# Editing a helical minibinder against fatty acid-binding protein 10-A

## The starting design and its pose

The starting design is a 70-residue minibinder that lays two helices against fatty acid-binding protein 10-A, liver basic-like, from Veneridae. The target sequence may represent one domain of that protein. All structures here are computed models, and the binding outcomes are predictions drawn from them, not measurements.

Target: MDMNGKWKLVSAENIPEICDVLGTTAENKDLAIKLMSLGSNGTQYINIDGDNVSIIYNIPGKTIKIDTKMGQPVDMPFFDGRMLKCVFSVNGDNIVENQTGAFEAVNICFRQGSQLVLKMTAKGVTTTRVYDKE

Starting design: SKEEEAKELEALLDEAQDVSWALNLLQVRVERSNAFSEEDKARMSKYIDTAIEKVEKIIEILRERIMELQ

This is the structural model for those sequences.
């Protein structure tokens, strides 16, 4: 899977809009905007080996580690502490993460040229983050 | 042992990350407060930005050391 490696955030779009539809508090919306900005040095470390999924998300002041398997539900905190149940799968060239619990969302991760693109969609609103490989 | 050293470094990383998170939250709360003039908010935000930058450099060093032990 050509998604493996260390990825650095270079673009983030529609963060305020996704926060609104997720019912994010005003304080946590401001925090999300601050921490997902281009200057945040956010990184994502991806290692997919067969059905094994290992992802490390680093943002200022927080590391979220995922160790799971394709198809296996895993409980995860969203950045604001709300709990989600997540299931990873492969759909064509996409890695798909289905989220339920505190809210419902679908994350799609795919390669676009030399970049990695992550799209989160909830209630018809899509936020897009783009990463360059380090 | 490498395992014990890695555990200690990860605990320090957690502590440094807590500091960074607290500074980011402080900045958001200052900006949202009605207790300060816009001038005072700008002054405090500038100092908080500097503090965050310095803590993030410490975090970077800790992450590099942890990677070296793997």

The binder spans a helical patch of the target, from A26 to L35, and the neighboring strands joined by the P60–G61 loop. On binder helix 1, Q17 rests on target G61 and hydrogen-bonds to target T63, while W21 lies against target L31, L35, G61 and K62. Binder N24 and Q27 hydrogen-bond to target K34. Further along, binder L25 and V28 touch the helical patch, and binder R29 and R32 form salt bridges with target E27 and D30, respectively.

From helix 2, binder E56 leans on target P60, and binder R63 hydrogen-bonds to target N58 and T63. Each trial is compared with the reference, meaning the best design up to that point.

## Trial 1: W21E

W21E, in helix 1, is predicted to bind worse than the starting design. The tryptophan covers target L31, L35, G61 and K62, whereas the glutamate variant cannot be placed reliably on the target. A carboxylate is probably a poor substitute beside the target's leucines, where it would shed water and offer little nonpolar surface. The edit is dropped.

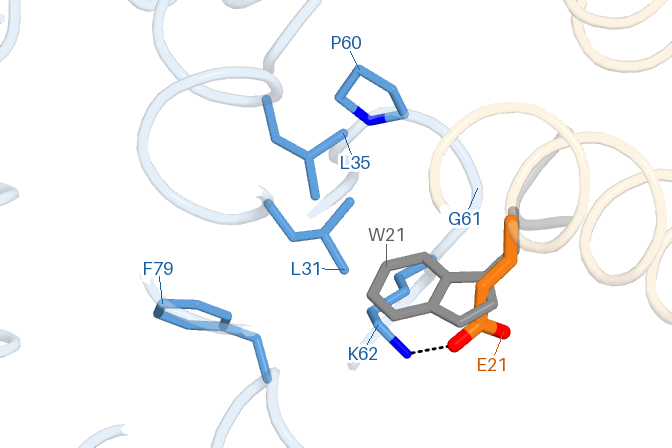
Binder W21E near target L31, L35, G61 and K62, with the old side chain in gray, the new one in orange and target residues in blue. The close-ups each come from a single predicted structure, whose polar contacts are dashed; the text goes by what most predictions agree on, which may be fewer bonds.

## Trial 2: N24D + L25R + M67Q

With N24D + L25R + M67Q, predicted binding is weaker. Binder D24 forms salt bridges with target K34 and K62, but gives up the asparagine's packing against target K34 and L35. Binder R25 keeps the leucine's contact with target E27, adds a salt bridge to it, and hydrogen-bonds to target N28 and the backbone of D80. Position 67, in helix 2, has no lasting contact with either side chain.

Elsewhere, binder W21 leaves target G61 and binder R63 loses its hydrogen bond to target N58. The new charge pairs may not repay these losses, although no single edit can be blamed. None is kept.

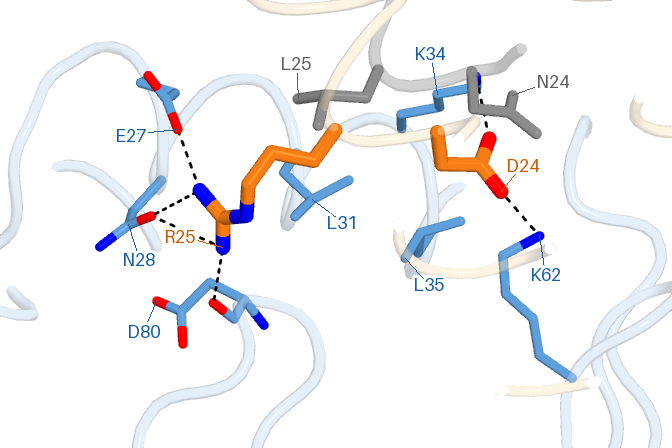
Binder N24D and L25R with target E27, N28, K34, L35, K62 and D80.

## Trial 3: Q17L + S20Y + I52Y

Q17L + S20Y + I52Y is computed to be strongly unfavorable, and the variant has no dependable pose. Leucine cannot make the hydrogen bond that binder Q17 forms with target T63. The tyrosines replace smaller residues that only graze the target, S20 of helix 1 at P60 and G61, and I52 of helix 2 at K34. Lost hydrogen bonding and crowding are both plausible causes, which this trial cannot separate. The reference stands.

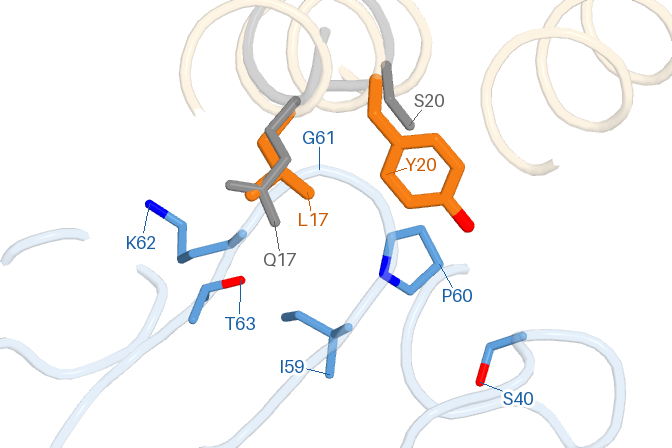
Binder Q17L and S20Y, laid onto the reference pose, beside target P60, G61, K62 and T63.

## Trial 4: K46R

K46R leaves predicted binding essentially unchanged. Neither side chain at this helix 2 position stays in contact with the target, and the positive charge is conserved. The edit is not carried forward.

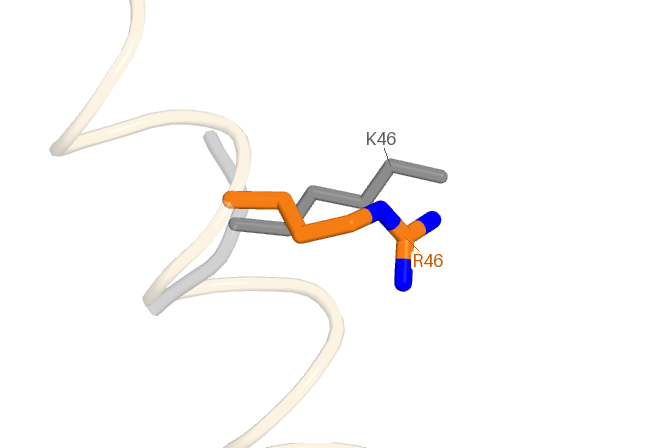
Binder K46R, with no target residue close enough to be drawn.

## Trial 5: I52Y

On its own, I52Y is predicted to bind much worse. The isoleucine only brushes target K34, yet no trustworthy complex emerges with tyrosine. A large, rigid ring may not fit where helix 2 approaches the target. This edit would suffice to account for trial 3, leaving the effects of Q17L and S20Y unresolved. Isoleucine stays.

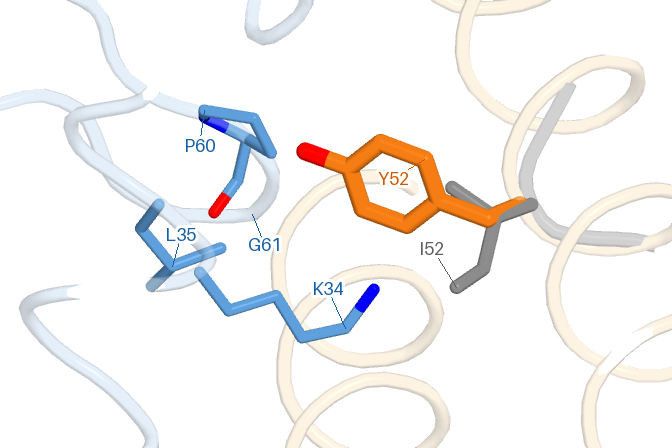
Binder I52Y, laid onto the reference pose, near target K34, L35, P60 and G61.

## Trial 6: Q17E

The Q17E variant is expected to be a stronger binder. Glutamate preserves the contact with target G61 and the hydrogen bond to target T63, and now also lies along target K62 and T63 and bonds to the T63 backbone. A carboxylate accepts hydrogen bonds through both oxygens, which plausibly suits a strand offering a hydroxyl and a backbone NH.

The surroundings adjust as well. Binder E10 gains a salt bridge with target K65, binder W21 reaches target F79, and binder R63 trades its hydrogen bond to target N58 for one to the backbone of target I59. The Q17E variant becomes the reference.

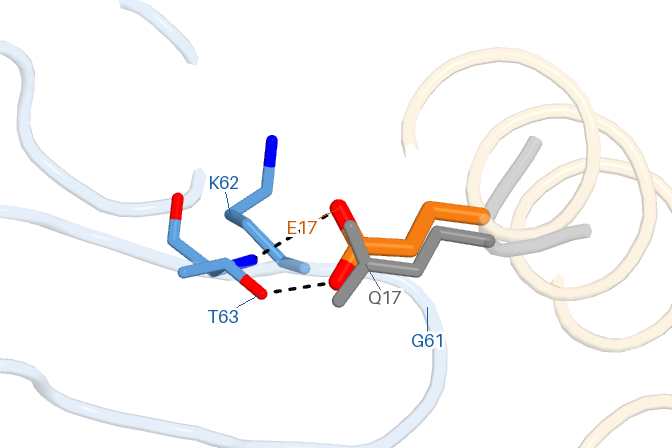
Binder Q17E with target G61, K62 and T63.

## Trial 7: E17L + Q27D + R32L

Predicted binding is far weaker for E17L + Q27D + R32L, all in helix 1, and the model finds no convincing placement. The leucines cannot reproduce the hydrogen bonds from binder E17 to target T63 or the salt bridge from binder R32 to target D30. Aspartate could pair with target K34, but is shorter than the glutamine that bonds to and rests against it. Disturbing polar anchors along the helix together probably costs the pose, though their shares are unknown. All three edits are discarded.

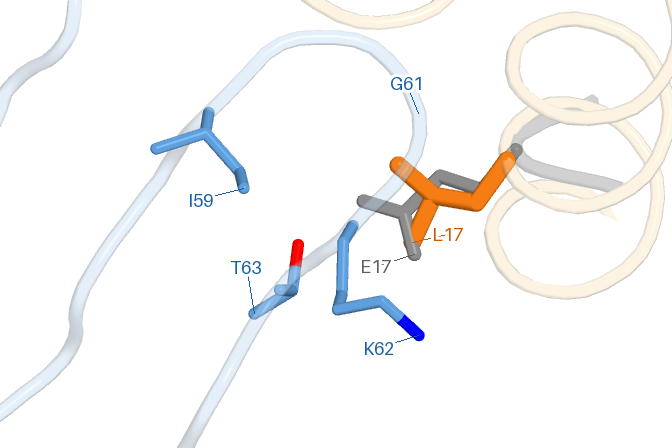
Binder E17L, laid onto the reference pose, beside target I59, G61, K62 and T63.

## Trial 8: M67Q

M67Q alone is computed to be highly unfavorable. In the current reference, binder M67, near the end of helix 2, sits against target Y45; with glutamine, the whole pose becomes uncertain. Methionine's flexible, nonpolar side chain likely suits the aromatic ring better than an amide does. The same edit left a pose intact in trial 2, when M67 had no lasting contact, so its cost may depend on the rest of the design. Methionine is retained.

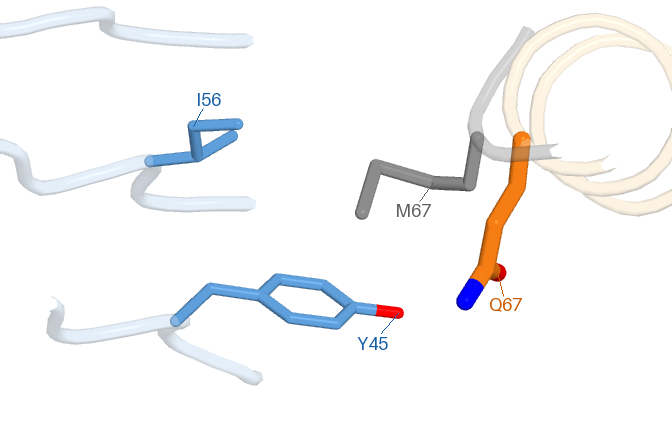
Binder M67Q, laid onto the reference pose, near target Y45 and I56.

## Trial 9: R63K

The conservative edit R63K, in helix 2, is predicted to bind worse. The arginine rests on target N58 and hydrogen-bonds to target T63 and the backbones of I59 and K62, whereas lysine bonds only to N58. Binder E17 also loses its packing and backbone bond at target T63, and binder E10 parts from target K65. Since the charge is unchanged, the likely advantage of arginine is its broad guanidinium group, which can donate hydrogen bonds in several directions. R63 stays.

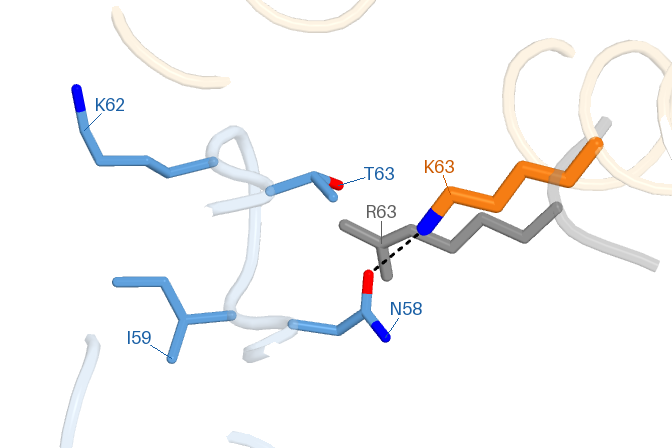
Binder R63K with target N58, I59, K62 and T63.

## Trial 10: E53A

E53A is computed to be roughly neutral. Neither glutamate nor alanine at this helix 2 position holds a contact with the target, so removing the charge appears to matter little. The reference is unchanged.

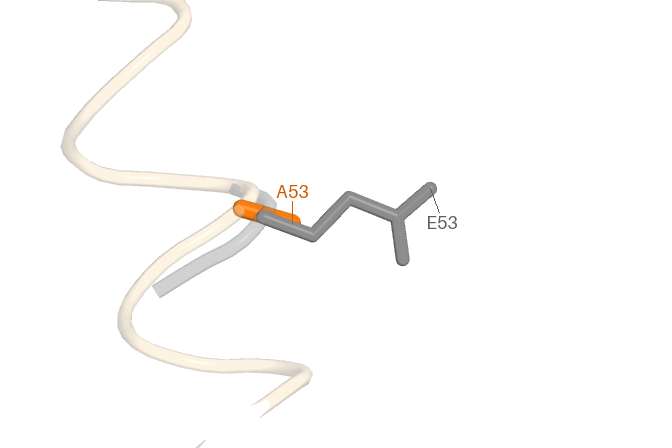
Binder E53A, with no target residue near enough to be drawn.

## Trial 11: L13A + S20M + R63G

The L13A + S20M + R63G variant is expected to be a weaker binder. In helix 1, A13 loses the leucine's marginal touch on target T63, while M20 rests on target P60 and G61, which serine only skims. Binder G63 makes none of the arginine's contacts, and glycine also tends to destabilize helices.

Binder E10 and E17 lose the same contacts as in trial 9. That parallel suggests removing arginine contributes, although the edits are not separated here. The set is not adopted.

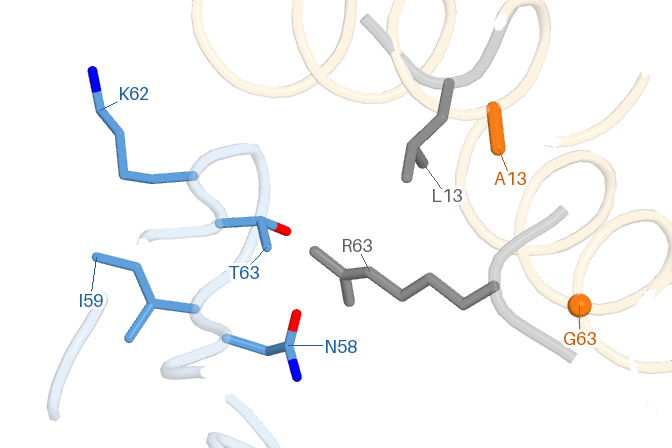
Binder R63G and L13A with target N58, I59, K62 and T63.

## Trial 12: I52R

I52R is predicted to bind far worse. The isoleucine's slight contact with target K34 gives way to a variant with no reliable pose. Arginine could repel that lysine, but uncharged tyrosine has a similar effect, so limited room is the simpler inference for both. The edit is dropped.

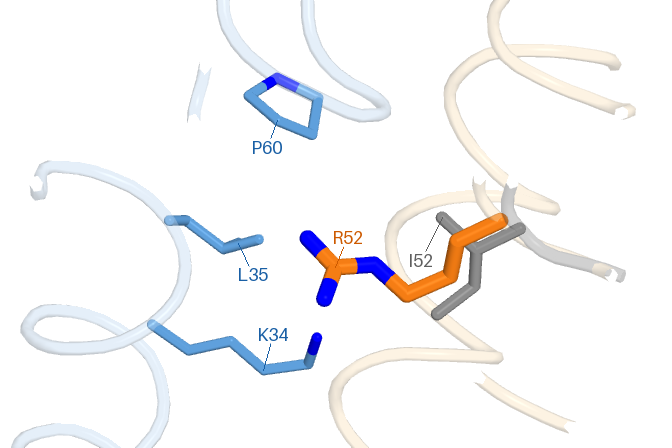
Binder I52R, laid onto the reference pose, near target K34, L35 and P60.

## Trial 13: A16H + W21M + D49N

For A16H + W21M + D49N, predicted binding is stronger. Binder M21 keeps the tryptophan's contacts with target L35, G61 and K62 but not those with L31 and F79. In helix 2, N49 hydrogen-bonds to target K34, which the aspartate only grazes. Position 16, in helix 1, has no persistent contact before or after.

Read alongside W21E, this suggests that position 21 needs nonpolar character but not necessarily an aromatic ring. The gain cannot be assigned to any one edit, and all three enter the reference.

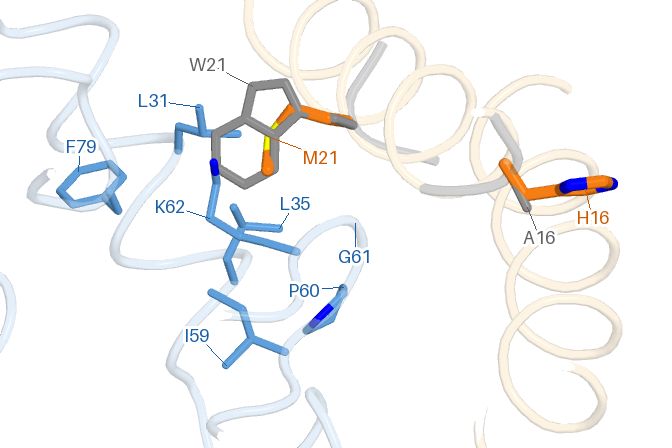
Binder W21M and A16H with target L31, L35, G61, K62 and F79.

## Trial 14: E17Q

The reversion E17Q is computed to be unfavorable. Glutamine still touches target G61 and K62 and hydrogen-bonds to target T63, but loses the packing and backbone bond at T63. Binder R63 also lets go of the backbones of target I59 and K62. This mirrors trial 6 and suggests that binder E17 and R63 support each other along the strand. Glutamate is kept.

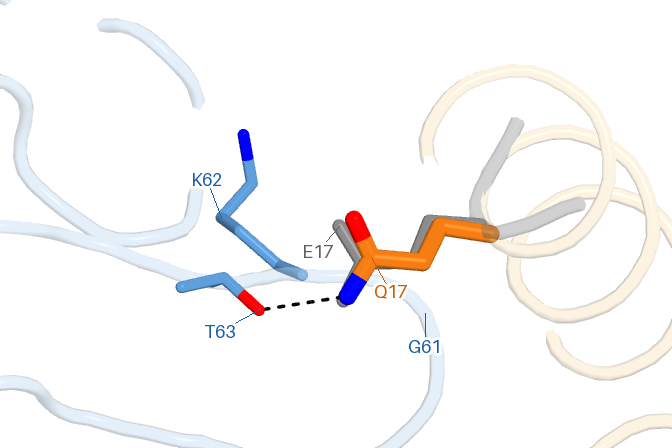
Binder E17Q with target G61, K62 and T63.

## Trial 15: D40T

With D40T, predicted binding is about the same. This helix 2 position does not engage the target as either aspartate or threonine, consistent with the lack of effect. The edit is left out.

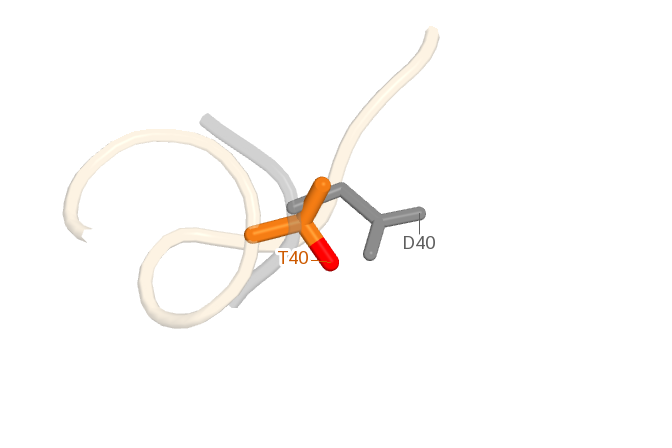
Binder D40T, with no target residue close enough to appear.

## Trial 16: A51K

A51K is predicted to bind better. Neither alanine nor lysine at this helix 2 position maintains a target contact, so the contacts do not explain the gain. An indirect effect on the binder's helices or overall charge is conceivable. The variant becomes the reference.

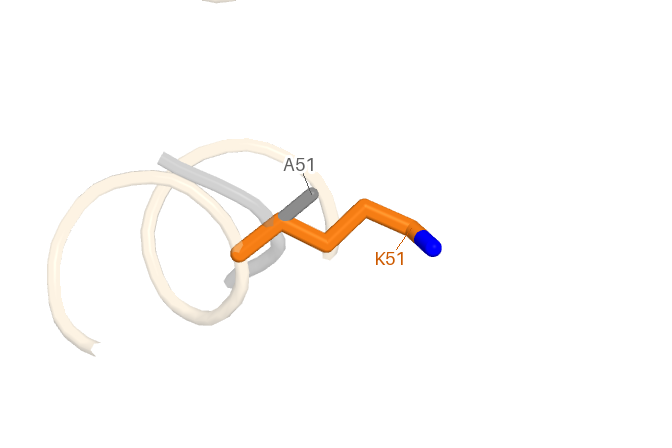
Binder A51K, with no target residue within drawing range.

## Trial 17: M67Q

Applied to the updated reference, M67Q is expected to give a much weaker binder. M67 again lies against target Y45, and the glutamine variant again lacks a credible pose. The agreement with trial 8 supports a need for nonpolar packing here once that contact has formed. The edit is not kept.

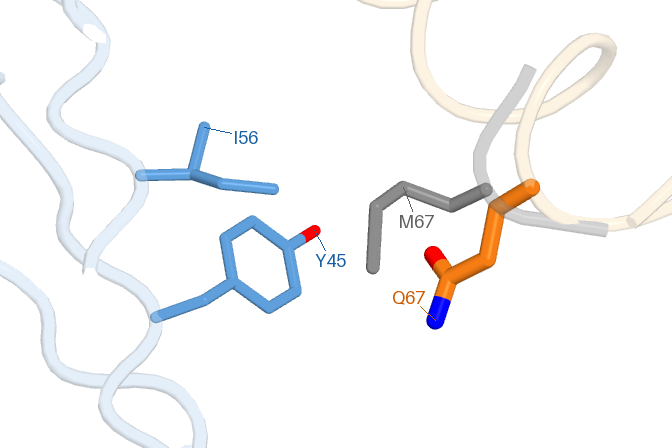
Binder M67Q, laid onto the reference pose, beside target Y45 and I56.

## The resulting design

The best design overall comes from trial 16 and carries A16H + Q17E + W21M + D49N + A51K. It is predicted to bind far better than the starting design, and its interface is modeled with confidence. The hydrogen bond from binder N49 to target K34 seen in trial 13 is not among its steady contacts.

Final design: SKEEEAKELEALLDEHEDVSMALNLLQVRVERSNAFSEEDKARMSKYINTKIEKVEKIIEILRERIMELQ

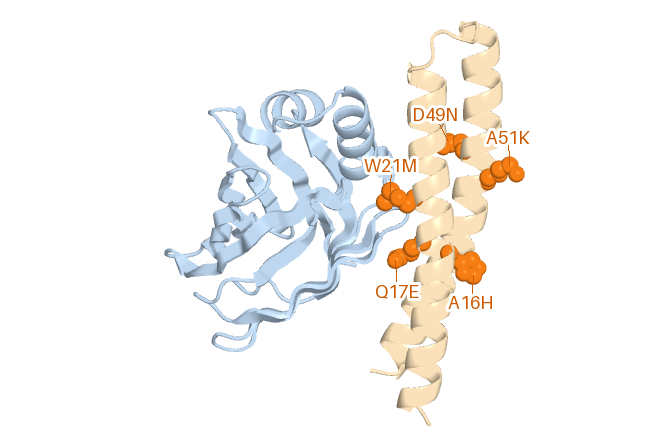
The whole final complex, with the target in pale blue, the binder in pale orange and side chains that differ from the start as orange spheres.

## What this target wants from a binder

Along the target's N58–K65 stretch, the predictions favor glutamate at binder position 17 and arginine at 63, both hydrogen-bonding to T63 and to nearby backbone. Even their close relatives, glutamine and lysine, give weaker predicted binding. Binder E10 flanks them by pairing with target K65, and binder E56 meets the P60–G61 loop.

The models also favor nonpolar side chains at binder position 21, against target L35 and G61, and at 67, where methionine meets target Y45. On the helical patch, the best design retains amides at 24 and 27 for target K34, nonpolar L25 and V28, and arginines at 29 and 32 for target E27 and D30. None of these helical-patch residues is edited alone, so their individual importance is less certain. Lysine at binder position 51 is favored without an evident contact, while the edits tried at 40, 46 and 53 make little difference.

The predictions argue against glutamate at binder position 21, glutamine at 67, and bulky tyrosine or arginine in place of I52. They also caution against trading existing packing and hydrogen bonds for extra salt bridges.